Designing a minibinder against a DUF2716 domain protein

The surface covered by the binder is built mostly from loops and strands of the target, a DUF2716 domain-containing protein from Clostridiaceae. Aromatic rings lie there alongside histidines, aspartates and exposed backbone groups.

Target sequence: MLISDNAEYNAIWNKVYDKLNFKPSCEYRGHSLGGTLPFEIASSYSIYAIENMNEGQIDQMDDLIRKCLICCTSDDRKWYALDWHHSAFVFSPYNIQEQQDTWVDGERYSGGGYNAFFPSFYPDGDYYFFIDEKFENGYLGHPWRQEVWVFGSVVQNEIKKICIELGWKPIK

The starting design is a helical minibinder of 68 residues: SERSFIRRFESLMLFVIRQYKEGKMDKDSAISLLTDLLDYVIENGDKESDSIQKLIKDYREEIAEIKQ

Predicted starting complex, target first:
């Protein structure tokens, strides 16, 4: 379900910046802009390089990652799906398909509008974050580093089982 | 994909503007970087796309606002 309330939207992003110490960085023409360490996560976490994924692996990714999120999620617990500067959604990993049809043409960022589409597990455009509502488990896509950061012991163990199949390389 | 291109360059634009407004980047540097990003969008974006034209317009407006 699309998050249309600005106070709720901002509260979620404030938690991202505060609890994960998110320091956004970008890359342009080989130069880094902004911070060098994108997250500081106090709990256990893993990092994977995803730059060598092929098209078939990208096509299978949604189903495989969704199953990993299900394994650490009771059917009552919700997740946030976050597109940096753009749309945010509340969803259940059990019913993710219901979120894919909410596209709305955005306005300029200063106008209070947003482009609403469900973010991808493949971070090919922007920071795409998937974080449970308690901020205990997360899947953080870094589009410039081509990395995925995973936190939460159960989701980490499930991701570890499928990372080779997806062509991912463990970094940490 | 065009959607990924637009998302990337919207976020780059907004990031530079934030750096400028927070005093982490001076005015001349922000204008220079936004202009360079805009030139890349013009050179590489599908000029027949309404979404690309909107992105170009947004860049031009933000550059103009910083110059004021």
């Amino acid at each position: 379900m699309l998050i249309s309330d600005n106070a709720e939207y901002n509260a979620i992003w404030n938690k991202v910046y505060d609890k994960l110490n998110f320091k956004p960085s970008c890359e342009y023409r080989g130069h880094s802009l902004g911070g060098t360490l994108p997250f500081e996560i106090a709990s256990s976490y893993s990092i994977y390089a995803i730059e060598n994924m092929n098209e078939g692996q990208i096509d299978q990714m949604d189903d495989l990652i969704r199953k990993c999120l299900i394994c650490c999620t009771s059917d009552d617990r919700k997740w946030y799906a976050l597109d940096w500067h753009h749309s945010a959604f509340v969803f259940s990993p059990y019913n993710i398909q219901e979120q894919q049809d909410t596209w709305v043409d955005g306005e300029r960022y200063s106008g209070g509008g947003y482009n609403a589409f469900f973010p991808s597990f493949y971070p090919d455009g922007d920071y795409y974050f998937f974080i449970d509502e308690k901020f205990e488990n997360g899947y953080l896509g870094h589009p410039w580093r081509q990395e995925v950061w995973v936190f939460g012991s159960v989701v980490q163990n499930e991701i570890k089982k499928i990372c080779i199949e997806l062509g991912w390389k463990p970094i940490k | 994909s065009e959607r990924s291109f637009i998302r990337r360059f919207e976020s780059l634009m907004l990031f530079v503007i934030r750096q400028y407004k927070e005093g982490k980047m001076d005015k001349d540097s922000a204008i220079s970087l936004l202009t360079d990003l805009l030139d890349y969008v013009i050179e590489n974006g599908d000029k027949e796309s309404d979404s690309i034209q909107k992105l170009i317009k947004d860049y031009r407006e933000e550059i103009a606002e910083i110059k004021q």

All structures here are computed, and each change in binding is a model's prediction of interface quality, with nothing measured. The binder's first helix supplies most of the starting contacts, while its second lies against target Y28. Substitutions are always in the binder, and each mutant is made from and compared with the working design, the best one so far.

1. S11R+E61D. Binder S11, in the first helix, rests against target W84 and hydrogen bonds to its backbone and to target H85 and D126. E61, in the third helix, has no lasting contact. The pair is strongly disfavored by the calculation, which cannot place the binder with confidence. Arginine is probably too large for the serine's site, though the two substitutions are not separated.

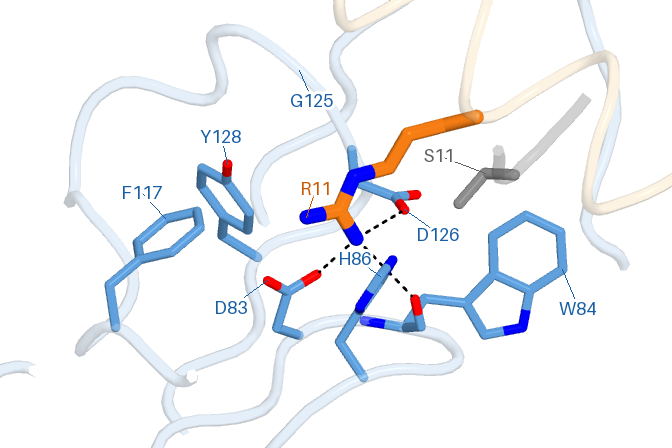
S11R near target W84, H86 and D126, with the old side chain gray, the new one orange and target residues blue. These views use one predicted model apiece and draw its polar contacts as dashes; the discussion ignores those that don't recur across predictions.

2. E10D. Binder E10, in the first helix, hydrogen bonds to target H86. The calculation favors this mutant, and it becomes the working design. Aspartate keeps the bond and also packs against the histidine, suggesting that the shorter side chain holds the same charge in a snugger position.

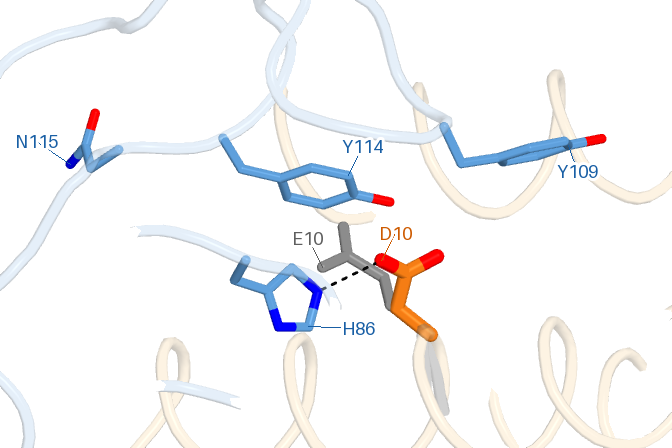
E10D with target H86, Y109 and Y114.

3. K54R. From the third helix, binder K54 only grazes target S110 and G111. The calculation is indifferent to the substitution, so lysine stays. Arginine brushes target W103, S110, G112 and G113, while binder R8 loses a hydrogen bond to the backbone of target P143. Either positive side chain seems too peripheral to matter much.

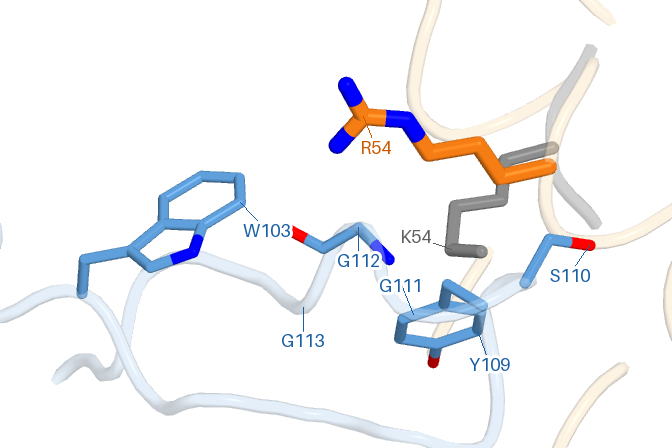
K54R with target W103 and the stretch from Y109 to G113.

4. S11Y. Binder S11 sits among its hydrogen-bonding partners, target W84, H85 and D126. Tyrosine is heavily disfavored, and no reliable bound arrangement emerges. This single substitution shows that position 11 is sensitive in its own right. Tyrosine has a hydroxyl too, but its ring probably leaves no room for the helix to settle.

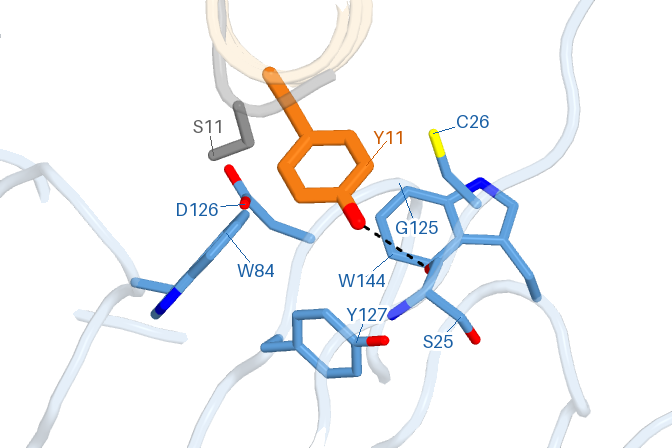
S11Y with target C26, W84, D126 and W144.

5. R7T+E62H. Binder R7, in the first helix, forms a salt bridge with target D83, packs against H86 and F117, and hydrogen bonds to the N115 backbone. Binder E62, in the third helix, skims target Y109. This pair is favored, and both substitutions enter the working design. T7 packs against target D83, H86 and F117 and hydrogen bonds to Y128, while H62 has no steady partner. A compact polar residue may fit well enough to outweigh the lost salt bridge, but neither substitution can be credited alone.

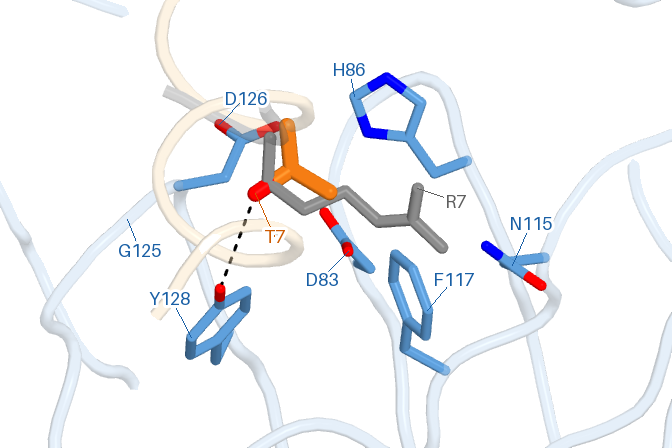
R7T with target D83, H86, F117 and Y128.

6. F9Y. Binder F9, in the first helix, makes glancing contact with target Y28. The prediction hardly moves, and phenylalanine is retained. Tyrosine touches the same ring just as lightly, so its hydroxyl apparently adds nothing useful.

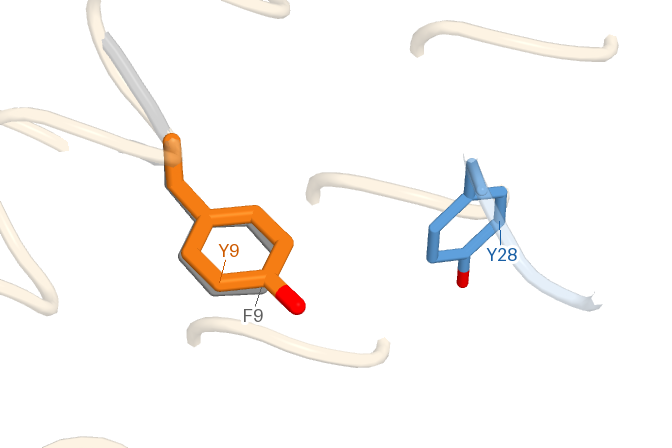
F9Y beside target Y28.

7. D10L. In the working design, binder D10 hydrogen bonds to target H86 and Y109 and packs against H86. The calculation disfavors leucine. L10 packs against target H86, Y109 and Y114, and binder I6, K54 and D58 gain contacts with Y114. Leucine's side chain cannot hydrogen bond, however, and the extra contacts seem not to repay that loss. Of the residues tried here, the short carboxylate does best.

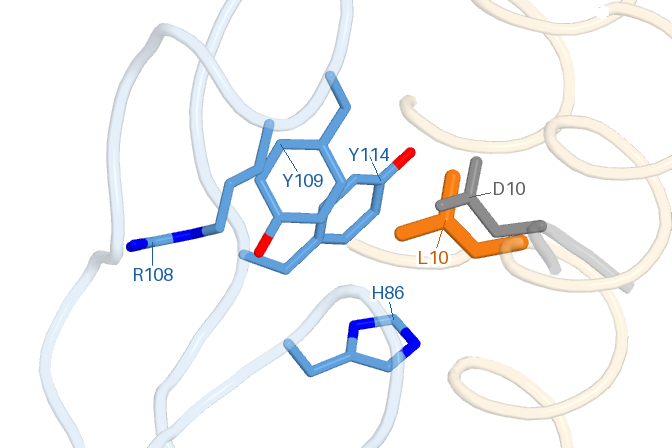
D10L with target H86, R108, Y109 and Y114.

8. L33F. Binder L33, in the second helix, packs against target Y28 and the target's own L33. The mutant is neither favored nor disfavored and is set aside. Phenylalanine keeps the same partners, suggesting that this patch accepts either hydrophobic shape.

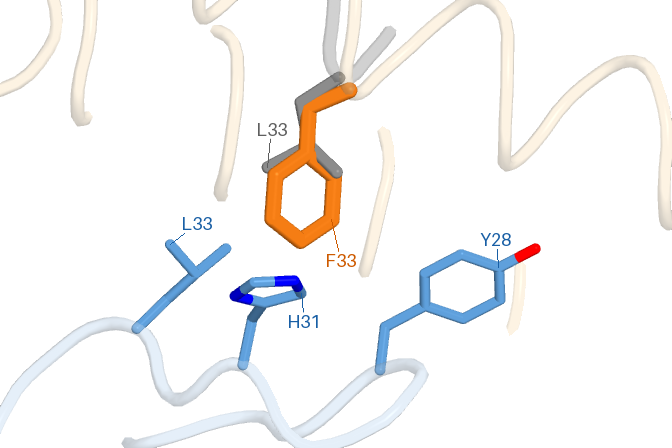
Binder L33F with target Y28, H31 and L33.

9. S4A+L37M. Binder S4, in the first helix, touches and hydrogen bonds to target D124, and L37, in the second, packs against target Y28. Together the substitutions are favored by the calculation, and both are carried forward. A4 still touches D124 without the bond, M37 stays on Y28, and binder D36 gains a hydrogen bond and packing with that tyrosine. Alanine's preference for helices may help, or flexible methionine may let the second helix seat better; their shares are unknown.

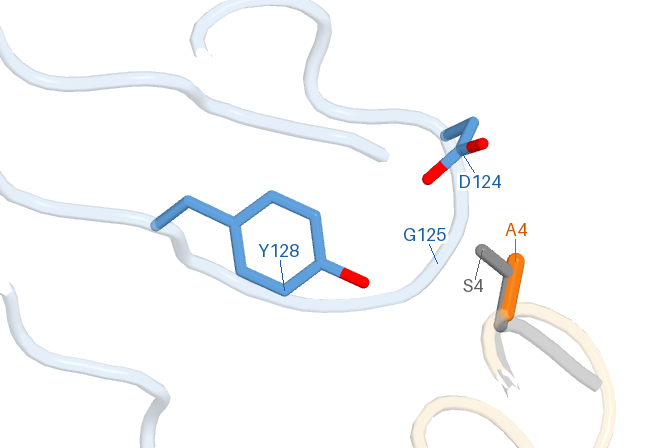
S4A with target D124, G125 and Y128.

10. R3K+S11D. Binder R3, early in the first helix, forms a salt bridge with target D101 and leans on F117. Binder S11 bonds to target W84, H85 and D126. The calculation strongly disfavors the combination and finds no dependable placement for it. Suspicion falls on S11D, which adds some bulk and a negative charge beside target D126, although it is not tested alone.

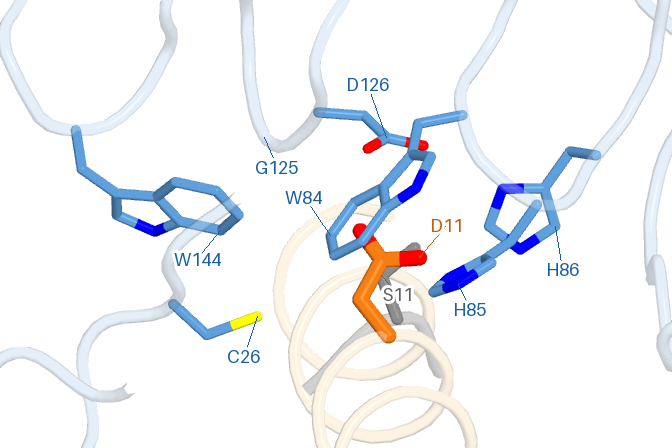
S11D with target W84, H85, H86 and D126.

11. R8E+F15Y. Both positions are in the first helix. Binder R8 hydrogen bonds to the backbone of target D124 and G125 and packs against G125, while F15 nestles among target P24, C26, L33, G34 and W84. The mutant is disfavored. E8 loses the backbone bonds and instead bonds to target W144. Y15 bonds to the target L33 backbone but leaves P24 and G34. Elsewhere, binder L12 and Y40 gain packing on target Y28 and R29 respectively, and binder R18 loses its bond to target H85. Charge reversal near an acidic loop, a hydroxyl in a largely nonpolar pocket, or both could be responsible.

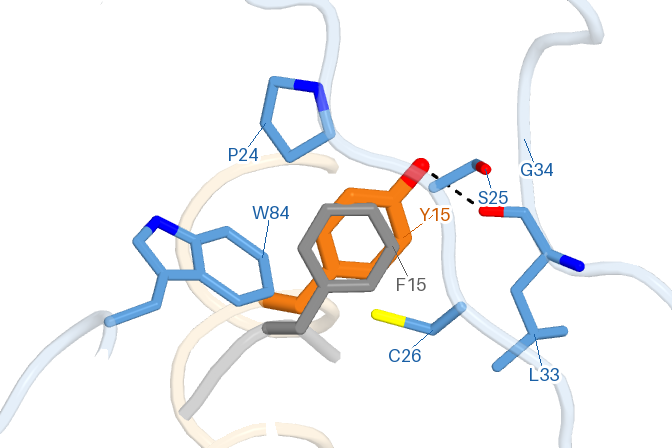
F15Y with target P24, C26, L33, G34 and W84.

12. Y40W. Binder Y40, in the second helix, lightly contacts target Y28 and R29. Tryptophan comes out about level and is not adopted. The larger ring packs against R29, but this contact, probably at the rim of the interface, seems to count for little.

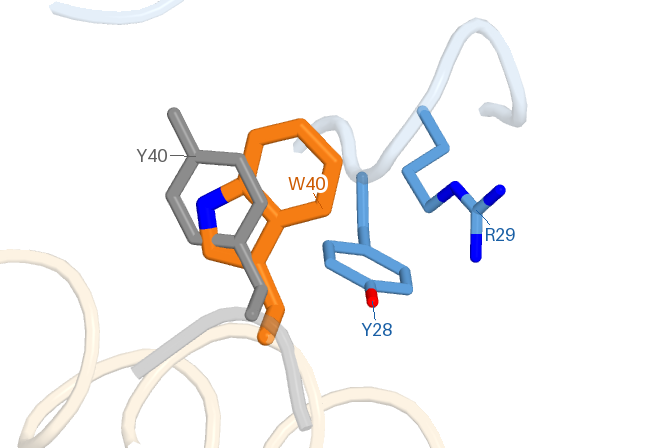
Y40W with target Y28 and R29.

13. R18E+Y40W. Binder R18, late in the first helix, hydrogen bonds to target H85, and Y40 grazes target Y28 and R29. The calculation shows no real preference, leaving the working design as it is. E18 bonds to and packs against H85, and W40 packs against Y28 and R29. Histidine can donate or accept a hydrogen bond, which may explain why either charge is tolerated.

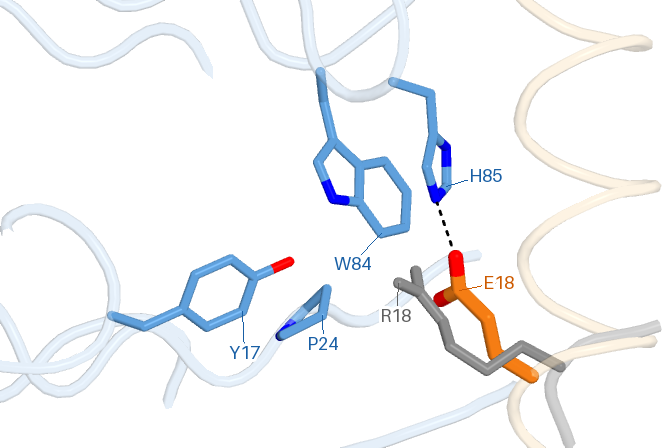
R18E with target Y17, P24, W84 and H85.

14. R3K+D58G. Binder R3 pairs with target D101 and packs against F117, while D58, in the third helix, just reaches target R108. The result is essentially a tie, and neither substitution is kept. K3 preserves both interactions, G58 makes no steady contact, and binder D36 loses a hydrogen bond to target Y28. Lysine appears to stand in for arginine, which further implicates S11D in mutant 10.

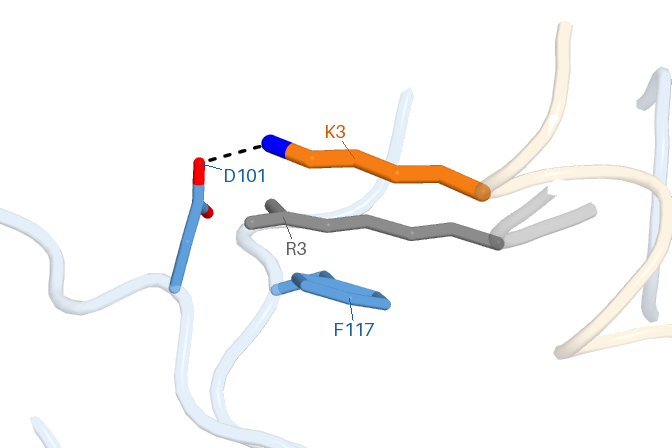
R3K with target D101 and F117.

15. Y40W+S51N. Binder Y40 brushes target Y28 and R29, and S51, in the third helix, brushes target W103. The calculation treats this mutant much like the working design, which stays. W40 packs against R29 and N51 against W103, so closer contact at these apparent edges brings no clear predicted gain.

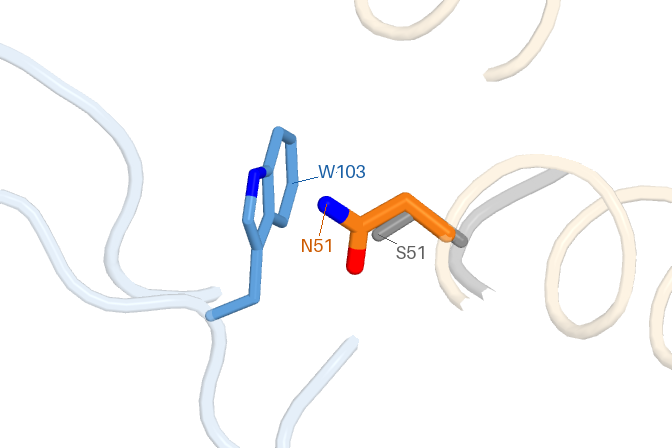
S51N beside target W103.

16. R8Y. Binder R8 lies against target G125 and bonds to the backbone there and at D124. Tyrosine is disfavored by the calculation. Y8 packs against target G125 and W144 and hydrogen bonds to W144 and the E27 backbone, while its own backbone bonds to G125. The D124 bond disappears, as do binder T7's packing on target F117 and a bond from binder D36 to target Y28. Arginine's positive, hydrogen-donating tip probably suits this acidic loop better than either tyrosine or glutamate.

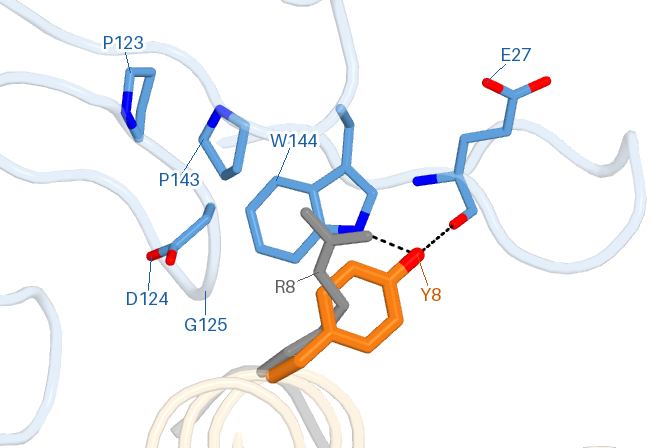
R8Y with target E27, D124, G125 and W144.

The best design overall is mutant 9, carrying S4A+R7T+E10D+L37M+E62H. The calculation favors it far above the start and is confident in its modelled interface.

Final sequence: SERAFITRFDSLMLFVIRQYKEGKMDKDSAISLLTDMLDYVIENGDKESDSIQKLIKDYREHIAEIKQ

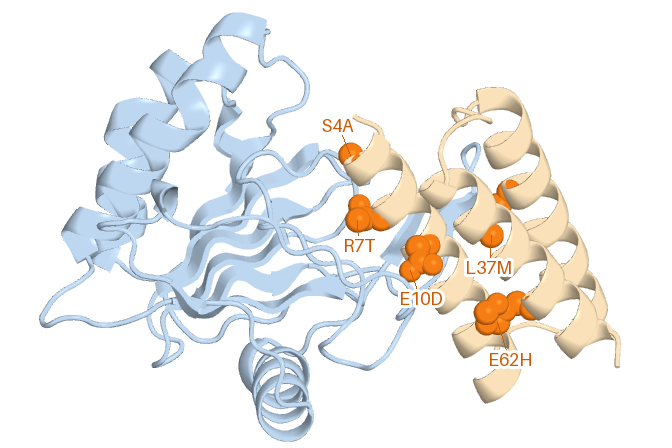
The final complex, with the target pale blue, the binder pale orange and side chains that differ from the start as orange spheres.

The predictions favor an interface carried by the binder's first helix. They most strongly prefer serine at position 11, small and able to bond with target W84, H85 and D126. Position 10 does best with aspartate, which in the final model bonds to target H86 and Y114 and forms a salt bridge with R108. Position 8 prefers arginine against the backbone of target D124 and G125.

With less certainty, because they were changed only in pairs, the predictions support binder F15 in its nonpolar pocket, T7 by target Y128, A4 by target D124, and a positive residue at position 3 facing target D101. In the second helix, hydrophobic side chains at 33 and 37 cover target Y28, and binder D36 pairs with target R29.

The calculation argues against bulk or charge at position 11, a nonpolar replacement at 10, and giving up the arginine at 8. It offers little reward for enlarging lightly touching side chains at binder positions 9, 40, 51 and 54.